Q: The target is a YD repeat-containing protein from Bosea, possibly just one domain of it: MLWTEHQKRSGWRIPREVYRERCQDEDGNRYTVIVLNDEIGVTTYRLDDGSPVRSVDDCEFEVMATGKFLSRCEG

The starting design is an 80-residue minibinder: SLLSREEQRRLALELIEEVKRRGRKKGLHSFEDKKYVYEYISLFMEVMKEDENFRGFSEEEIRLNAVALYNIAYQIERNQ

In silico complex, binder last:
Amino acid sequence: MLWTEHQKRSGWRIPREVYRERCQDEDGNRYTVIVLNDEIGVTTYRLDDGSPVRSVDDCEFEVMATGKFLSRCEG
Amino acid sequence: SLLSREEQRRLALELIEEVKRRGRKKGLHSFEDKKYVYEYISLFMEVMKEDENFRGFSEEEIRLNAVALYNIAYQIERNQ
Repeated sequence: MLWTEHQKRSGWRIPREVYRERCQDEDGNRYTVIVLNDEIGVTTYRLDDGSPVRSVDDCEFEVMATGKFLSRCEG
Repeated sequence: SLLSREEQRRLALELIEEVKRRGRKKGLHSFEDKKYVYEYISLFMEVMKEDENFRGFSEEEIRLNAVALYNIAYQIERNQ
């Protein structure tokens, strides 16, 4: 493991998944929001497919490219 | 060896500034303009592919980290 052809591992720390939240859009379609924390202390979010997500508030997320709002599953 | 938390923060900020600079030359003036989400992610990927700190990263690793950096850049700009 210590030697690979012309590759060096970067010292960059990959964001780590902390947990997943089940969410839904206004039509009731279900999504999984992956919550990530990196080593610099920033929390970021994405969908399973890699789509960027932001936290709007304690109750909602937004899929950034489409503007679709997702709420945490309450029922 | 791994970067320290402060070293990684500094690198992240440097990457964000370079993407901001390249974006301005392309008419992209704000990370908050969601019309350009994927254009910004593409710029992050381009900048990361040129940076020695990401040598050996796969295309998928670069893309996932570019998405995270875009999110950080968005949060920083929104909080100004």

How does it sit?

A: The structures here are computed, and every statement about binding rests on calculation rather than experiment. The binder's first and third helices and nearby loops gather around target Trp12, with binder Leu3 and Gln8 hydrogen bonding to the loop that carries it. The third helix also runs across target Val42, Thr43 and Thr44, and joins the second helix against target Pro52 and Met64. Binder Lys34 forms a salt bridge with target Glu62.

Q: The opening round mutates binder Arg5 to Ala. What happens?

A: Predicted binding is about the same. Arg5, in the first helix, lies against target Glu39 and Ile40 and hydrogen bonds to the Glu39 backbone, whereas alanine only grazes Glu39. Those contacts seem dispensable, and the starting design remains the parent, the one each new mutation is made on.

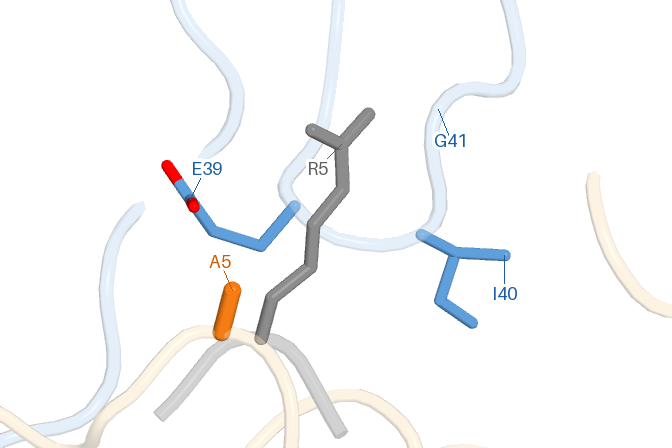
Arg5 to Ala beside target Glu39, Ile40 and Gly41, with the old side chain gray, the new one orange and target residues blue. Throughout, dashed lines are the polar contacts of just the one model drawn; the text follows the consensus of the predictions, so the two can differ.

Q: What about Arg55 to Gln together with Asn65 to Phe?

A: That is a large predicted loss, and the binder can no longer be placed reliably. Arg55, in a loop, only brushes target Lys8, while Asn65, in the third helix, hydrogen bonds to target Trp12. Phenylalanine is bulkier and cannot make that bond, so it is the likelier cause, though the pair cannot be separated.

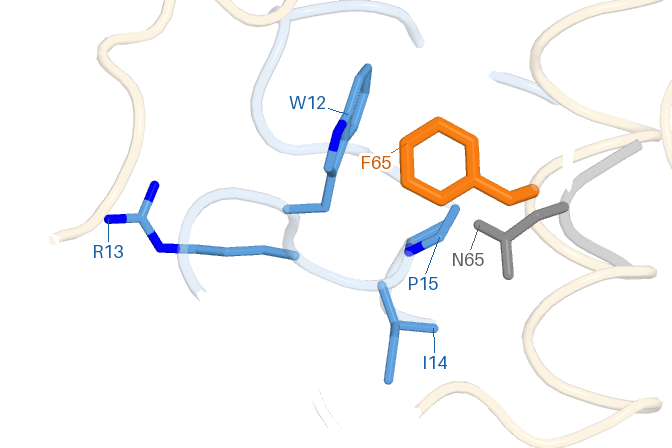
Asn65 to Phe near target Trp12, Arg13, Ile14 and Pro15.

Q: And Gln8 to Glu with Gln75 to Asp?

A: Computed binding goes down, with no dependable binding mode. In the parent, Gln8 rests against target Trp12, Arg13 and Ile40 and hydrogen bonds to the Arg13 backbone. Gln75, in the third helix, bonds to the backbone of target Thr43. Both mutations replace an amide with an acid that cannot normally donate a hydrogen bond, so either could matter.

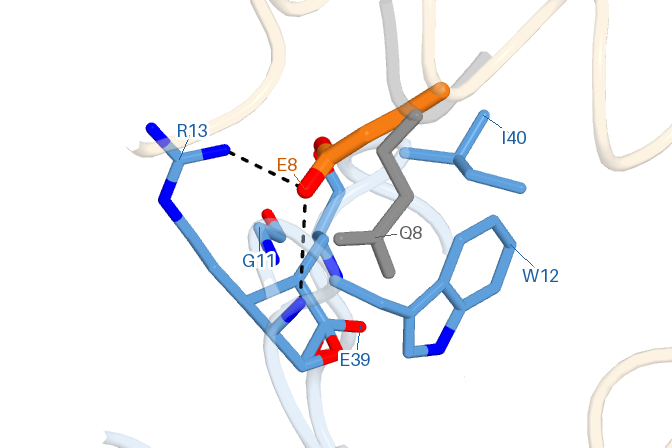
Gln8 to Glu among target Gly11, Trp12, Arg13, Glu39 and Ile40.

Q: Suppose Gln8 to Glu is paired with Asn53 to His?

A: This is a poorer predicted binder, and its placement is uncertain. Binder Asn53, in a loop, bonds to target Ser10 through its backbone, which histidine could in principle also do. Suspicion falls on the recurring Glu8, without proof.

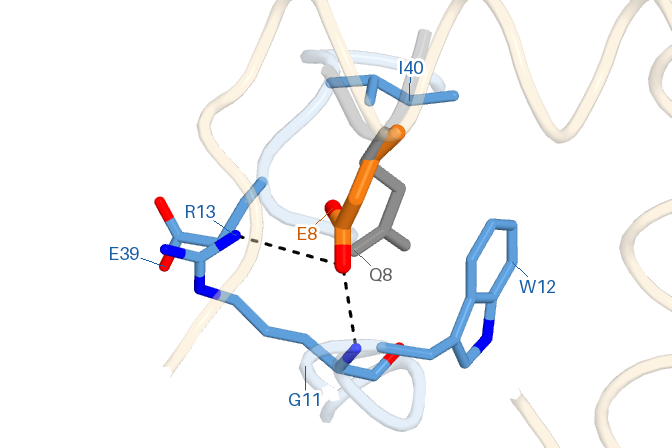
Gln8 to Glu, shown with target Gly11, Trp12, Arg13, Glu39 and Ile40.

Q: How do Asn53 to Tyr and Asn65 to Tyr fare together?

A: They are predicted to impair binding severely, leaving no trustworthy arrangement. The two asparagines hydrogen bond to target Ser10 and Trp12, respectively. Both variants with an aromatic ring at binder position 65 fall far behind, which suggests crowding, although each carries a second mutation.

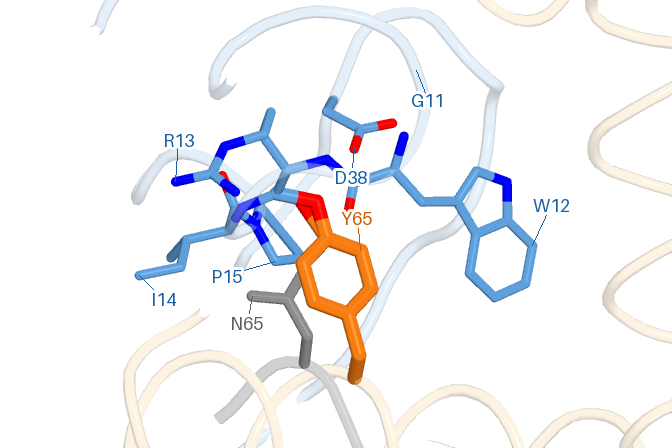
Asn65 to Tyr near target Trp12, Arg13, Ile14, Pro15 and Asp38.

Q: What does Tyr74 to Gln do?

A: It comes out behind in the prediction. Tyr74, in the third helix, lies against target Arg54 and Met64 and hydrogen bonds to Arg54. Glutamine keeps only the Met64 contact, and binder Gln75 loses its bond to target Thr43. A repulsive approach of binder Lys34 to target Arg54 also disappears, apparently without compensating. The ring's reach and broad face probably suit this spot.

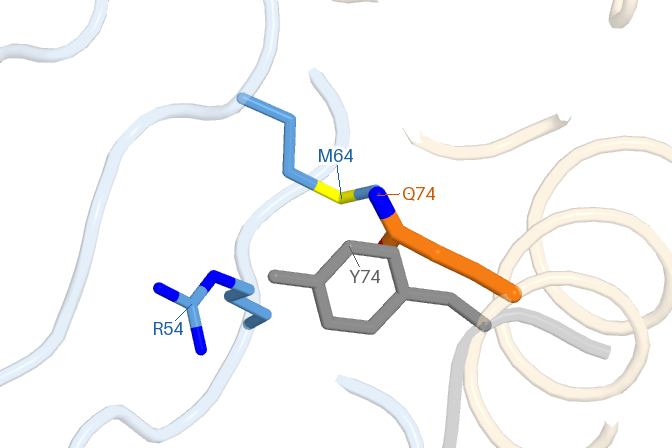
Tyr74 to Gln beside target Arg54 and Met64.

Q: And Gln8 to Glu by itself?

A: The result is a predicted loss, again without a reliable placement, so this mutation suffices on its own. Glutamate has nearly glutamine's shape, which points to chemistry: it may lose the bond to the backbone of target Arg13 and press a charge against target Trp12 and Ile40.

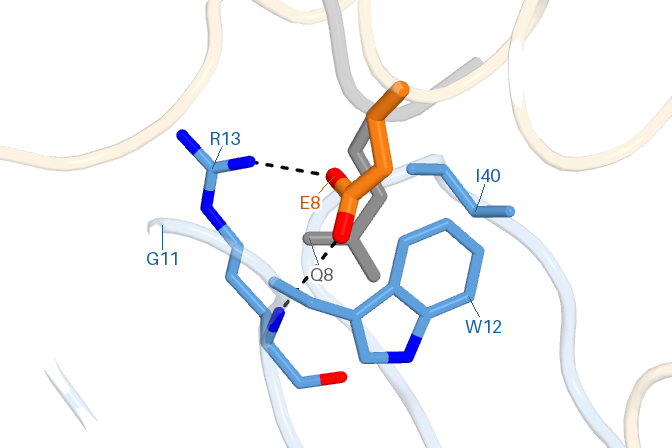
Gln8 to Glu next to target Gly11, Trp12, Arg13 and Ile40.

Q: How about Arg9 to Lys?

A: Computed binding holds level. Either residue reaches from the first helix to target Ile40, and both have a long hydrocarbon stem, which may be all that contact uses.

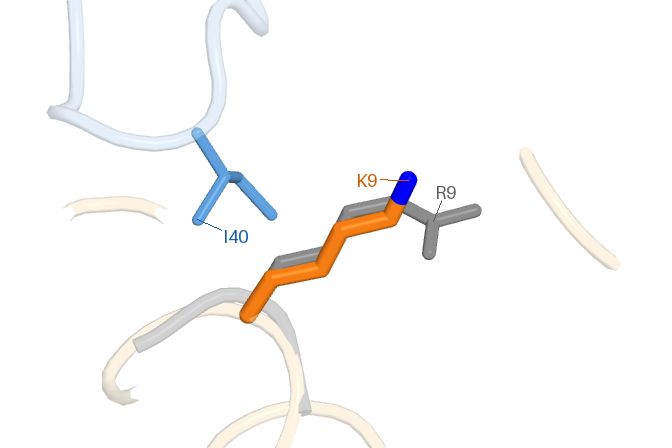
Arg9 to Lys beside target Ile40.

Q: What follows from Asn53 to Thr?

A: The prediction hardly moves. Threonine keeps the backbone bond to target Ser10 and adds contact with target Trp12, while binder Phe57 reaches target His6. The extra contacts bring no evident benefit, so the mutation is not kept.

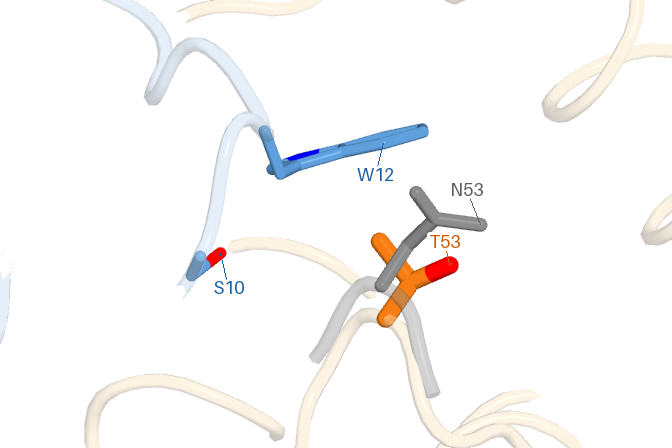
Asn53 to Thr near target Ser10 and Trp12.

Q: What of Leu2 to Ile with Leu64 to Asn?

A: The pair is predicted to impair binding. Leu2, in the opening loop, touches target Gly11 and Arg13, but isoleucine keeps only Arg13. Leu64, in the third helix, leans on target Arg46, which the polar asparagine scarcely reaches. Packing thins at both sites, and either could be responsible.

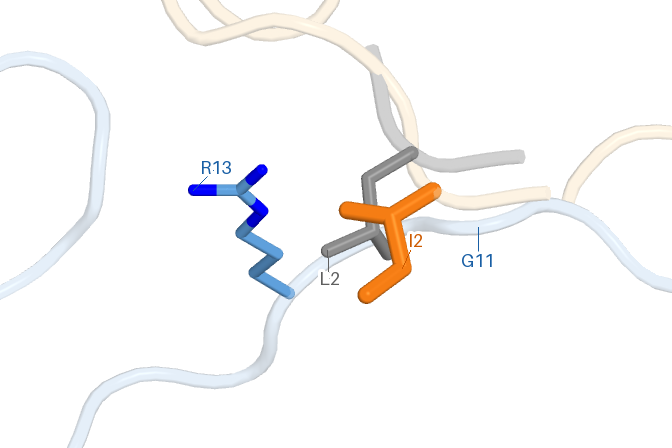
Leu2 to Ile near target Gly11 and Arg13.

Q: Where does Lys25 to Glu lead?

A: Computed binding goes up, and this design becomes the parent. Neither side chain at this first-helix position makes lasting contact with the target, so contacts do not explain the gain. An effect on the binder's overall charge or helix stability is only a guess.

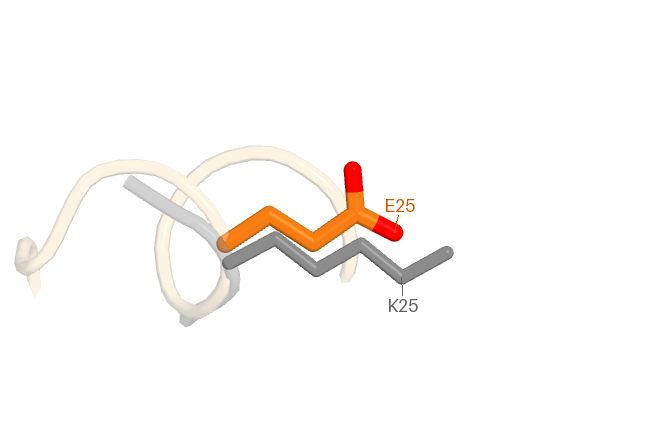
Lys25 to Glu, with no target residue close enough to draw.

Q: And Leu11 to Phe?

A: Predicted binding is essentially unchanged, so leucine stays. Both residues sit in the first helix against target Trp12. Hydrophobic contact seems enough here, with no evident advantage from a ring.

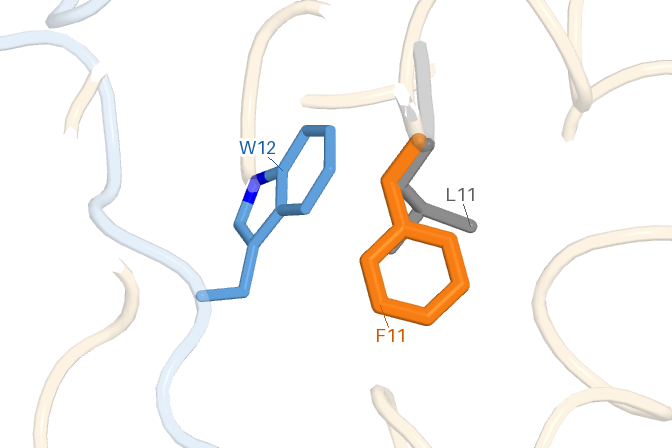
Leu11 to Phe beside target Trp12.

Q: What happens with Lys34 to Arg plus Asn71 to Ser?

A: This is a better predicted binder and takes over as parent. Lys34, in a loop, touches target Glu62 and Met64 but sits near the like-charged target Arg54. Arginine keeps the Glu62 salt bridge without that repulsion, hydrogen bonds to the Met64 backbone and lies along target Ala65, Thr66 and Gly67. Its broad, donor-rich tip plausibly suits this stretch.

In the third helix, serine keeps Asn71's contact with target Thr44 but gives up bonds to the backbones of target Tyr45 and Val53. Binder Tyr38 gains a hydrogen bond to target Ser51, binder Tyr70 meets target Pro52, and binder Val37 leaves target Met64. Neither mutation can be credited alone.

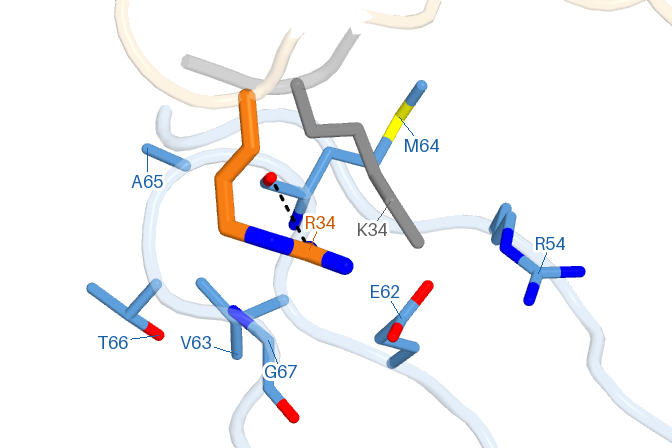
Lys34 to Arg near target Arg54, Glu62, Met64, Ala65, Thr66 and Gly67.

Q: What does Ala12 to Val bring?

A: It brings a predicted gain and is carried into the parent. Alanine, in the first helix, hardly reaches target Trp12, whereas valine nestles against both Trp12 and target Ile40. Its extra methyl groups probably fill a hydrophobic gap, even though binder Leu3 and Leu15 lose touch with Trp12.

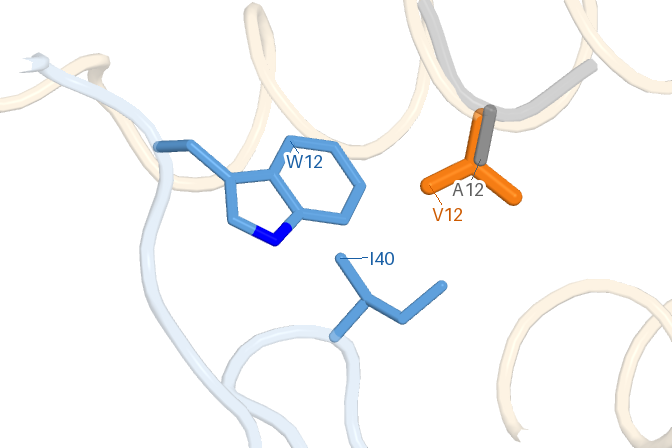
Ala12 to Val beside target Trp12 and Ile40.

Q: How does Arg55 to Glu compare?

A: It ties with the parent in the prediction and is not adopted. Arginine only skims target Gln7, and glutamate makes no persistent contact, while binder Leu15 returns to target Trp12. Tolerance of a charge reversal here strengthens the suspicion that Asn65 to Phe drove the earlier predicted loss.

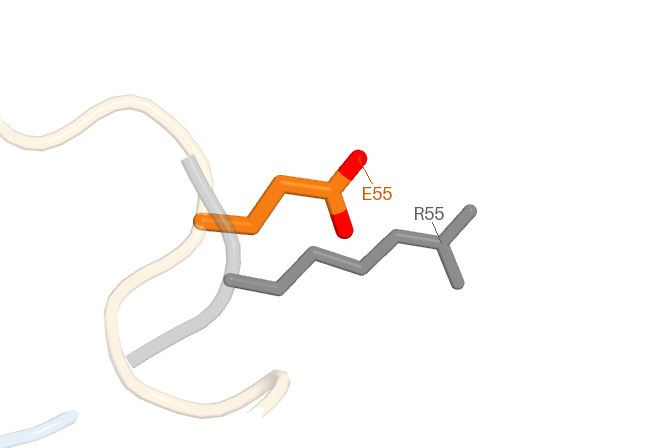
Arg55 to Glu, with no target residue near enough to show.

Q: And Phe54 to Arg with Ser71 to Ala?

A: That combination comes out behind in the prediction. Binder position 54, in a loop, still touches target Trp12, and position 71 still touches target Thr44. However, binder Asn53 and Phe57 lose their hold on target Ser10, and binder Leu2 leaves target Gly11. A charge replacing a ring beside Trp12 may unsettle that region, but losing serine's hydroxyl could also contribute.

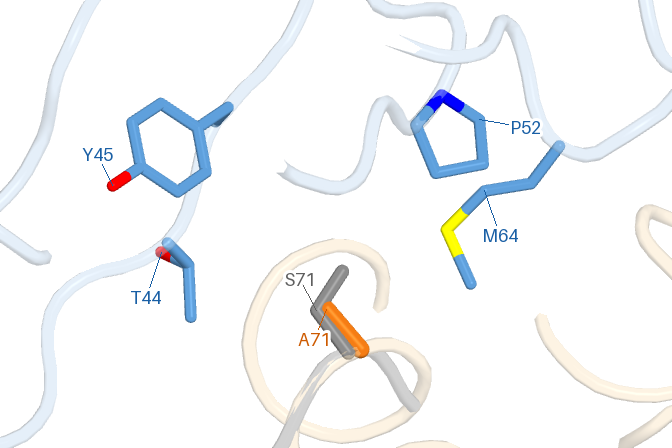
Ser71 to Ala near target Thr44, Tyr45, Pro52 and Met64.

Q: What about Leu28 to Ile?

A: Computed binding stays much the same, and the parent stands. Neither residue at this loop position settles against the target. Binder Tyr38 loses contact with target Pro52, at no apparent cost.

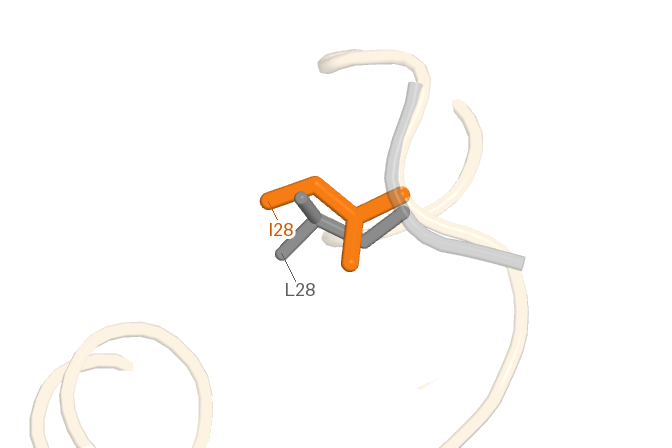
Leu28 to Ile, with no target residue within drawing range.

Q: Which design is best overall?

A: The one combining Lys25 to Glu, Lys34 to Arg, Asn71 to Ser and Ala12 to Val. It shows a large predicted gain over the start, with a confidently modelled interface.

Its sequence is: SLLSREEQRRLVLELIEEVKRRGREKGLHSFEDRKYVYEYISLFMEVMKEDENFRGFSEEEIRLNAVALYSIAYQIERNQ

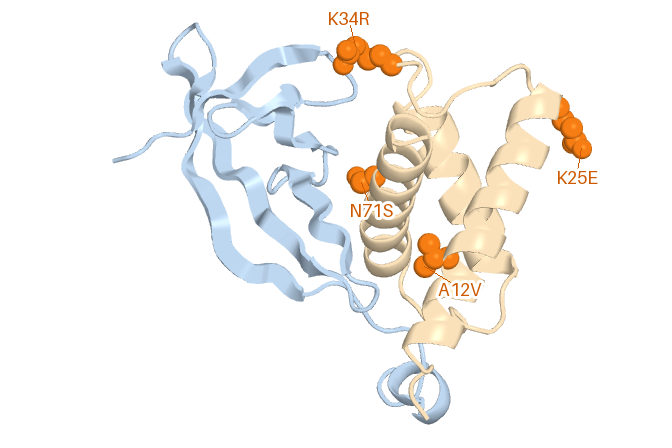
The whole final complex, with the target pale blue, the binder pale orange and side chains that differ from the start as orange spheres.

Q: So what does this target want from a binder?

A: The predictions favor a hydrophobic surround for target Trp12, formed by binder Leu11, Val12, Phe54, Phe57 and Leu69, with valine also reaching target Ile40. They favor neutral amides at binder positions 8 and 65, hydrogen bonding to the backbone of target Arg13 and to target Trp12.

Across the rest of the interface, they favor binder Tyr74 against target Arg54 and Met64, and binder Arg34 bridging to target Glu62, a preference seen only together with Ser71. Binder Glu25 is favored without any direct contact, while positions 5, 9, 53 and 55 each tolerate a substitution.

They argue against glutamate at binder position 8 and glutamine at 74. With less certainty, because these come in pairs, they also disfavor aromatic rings at 65, arginine at 54, aspartate at 75 and replacing the leucines at 2 and 64.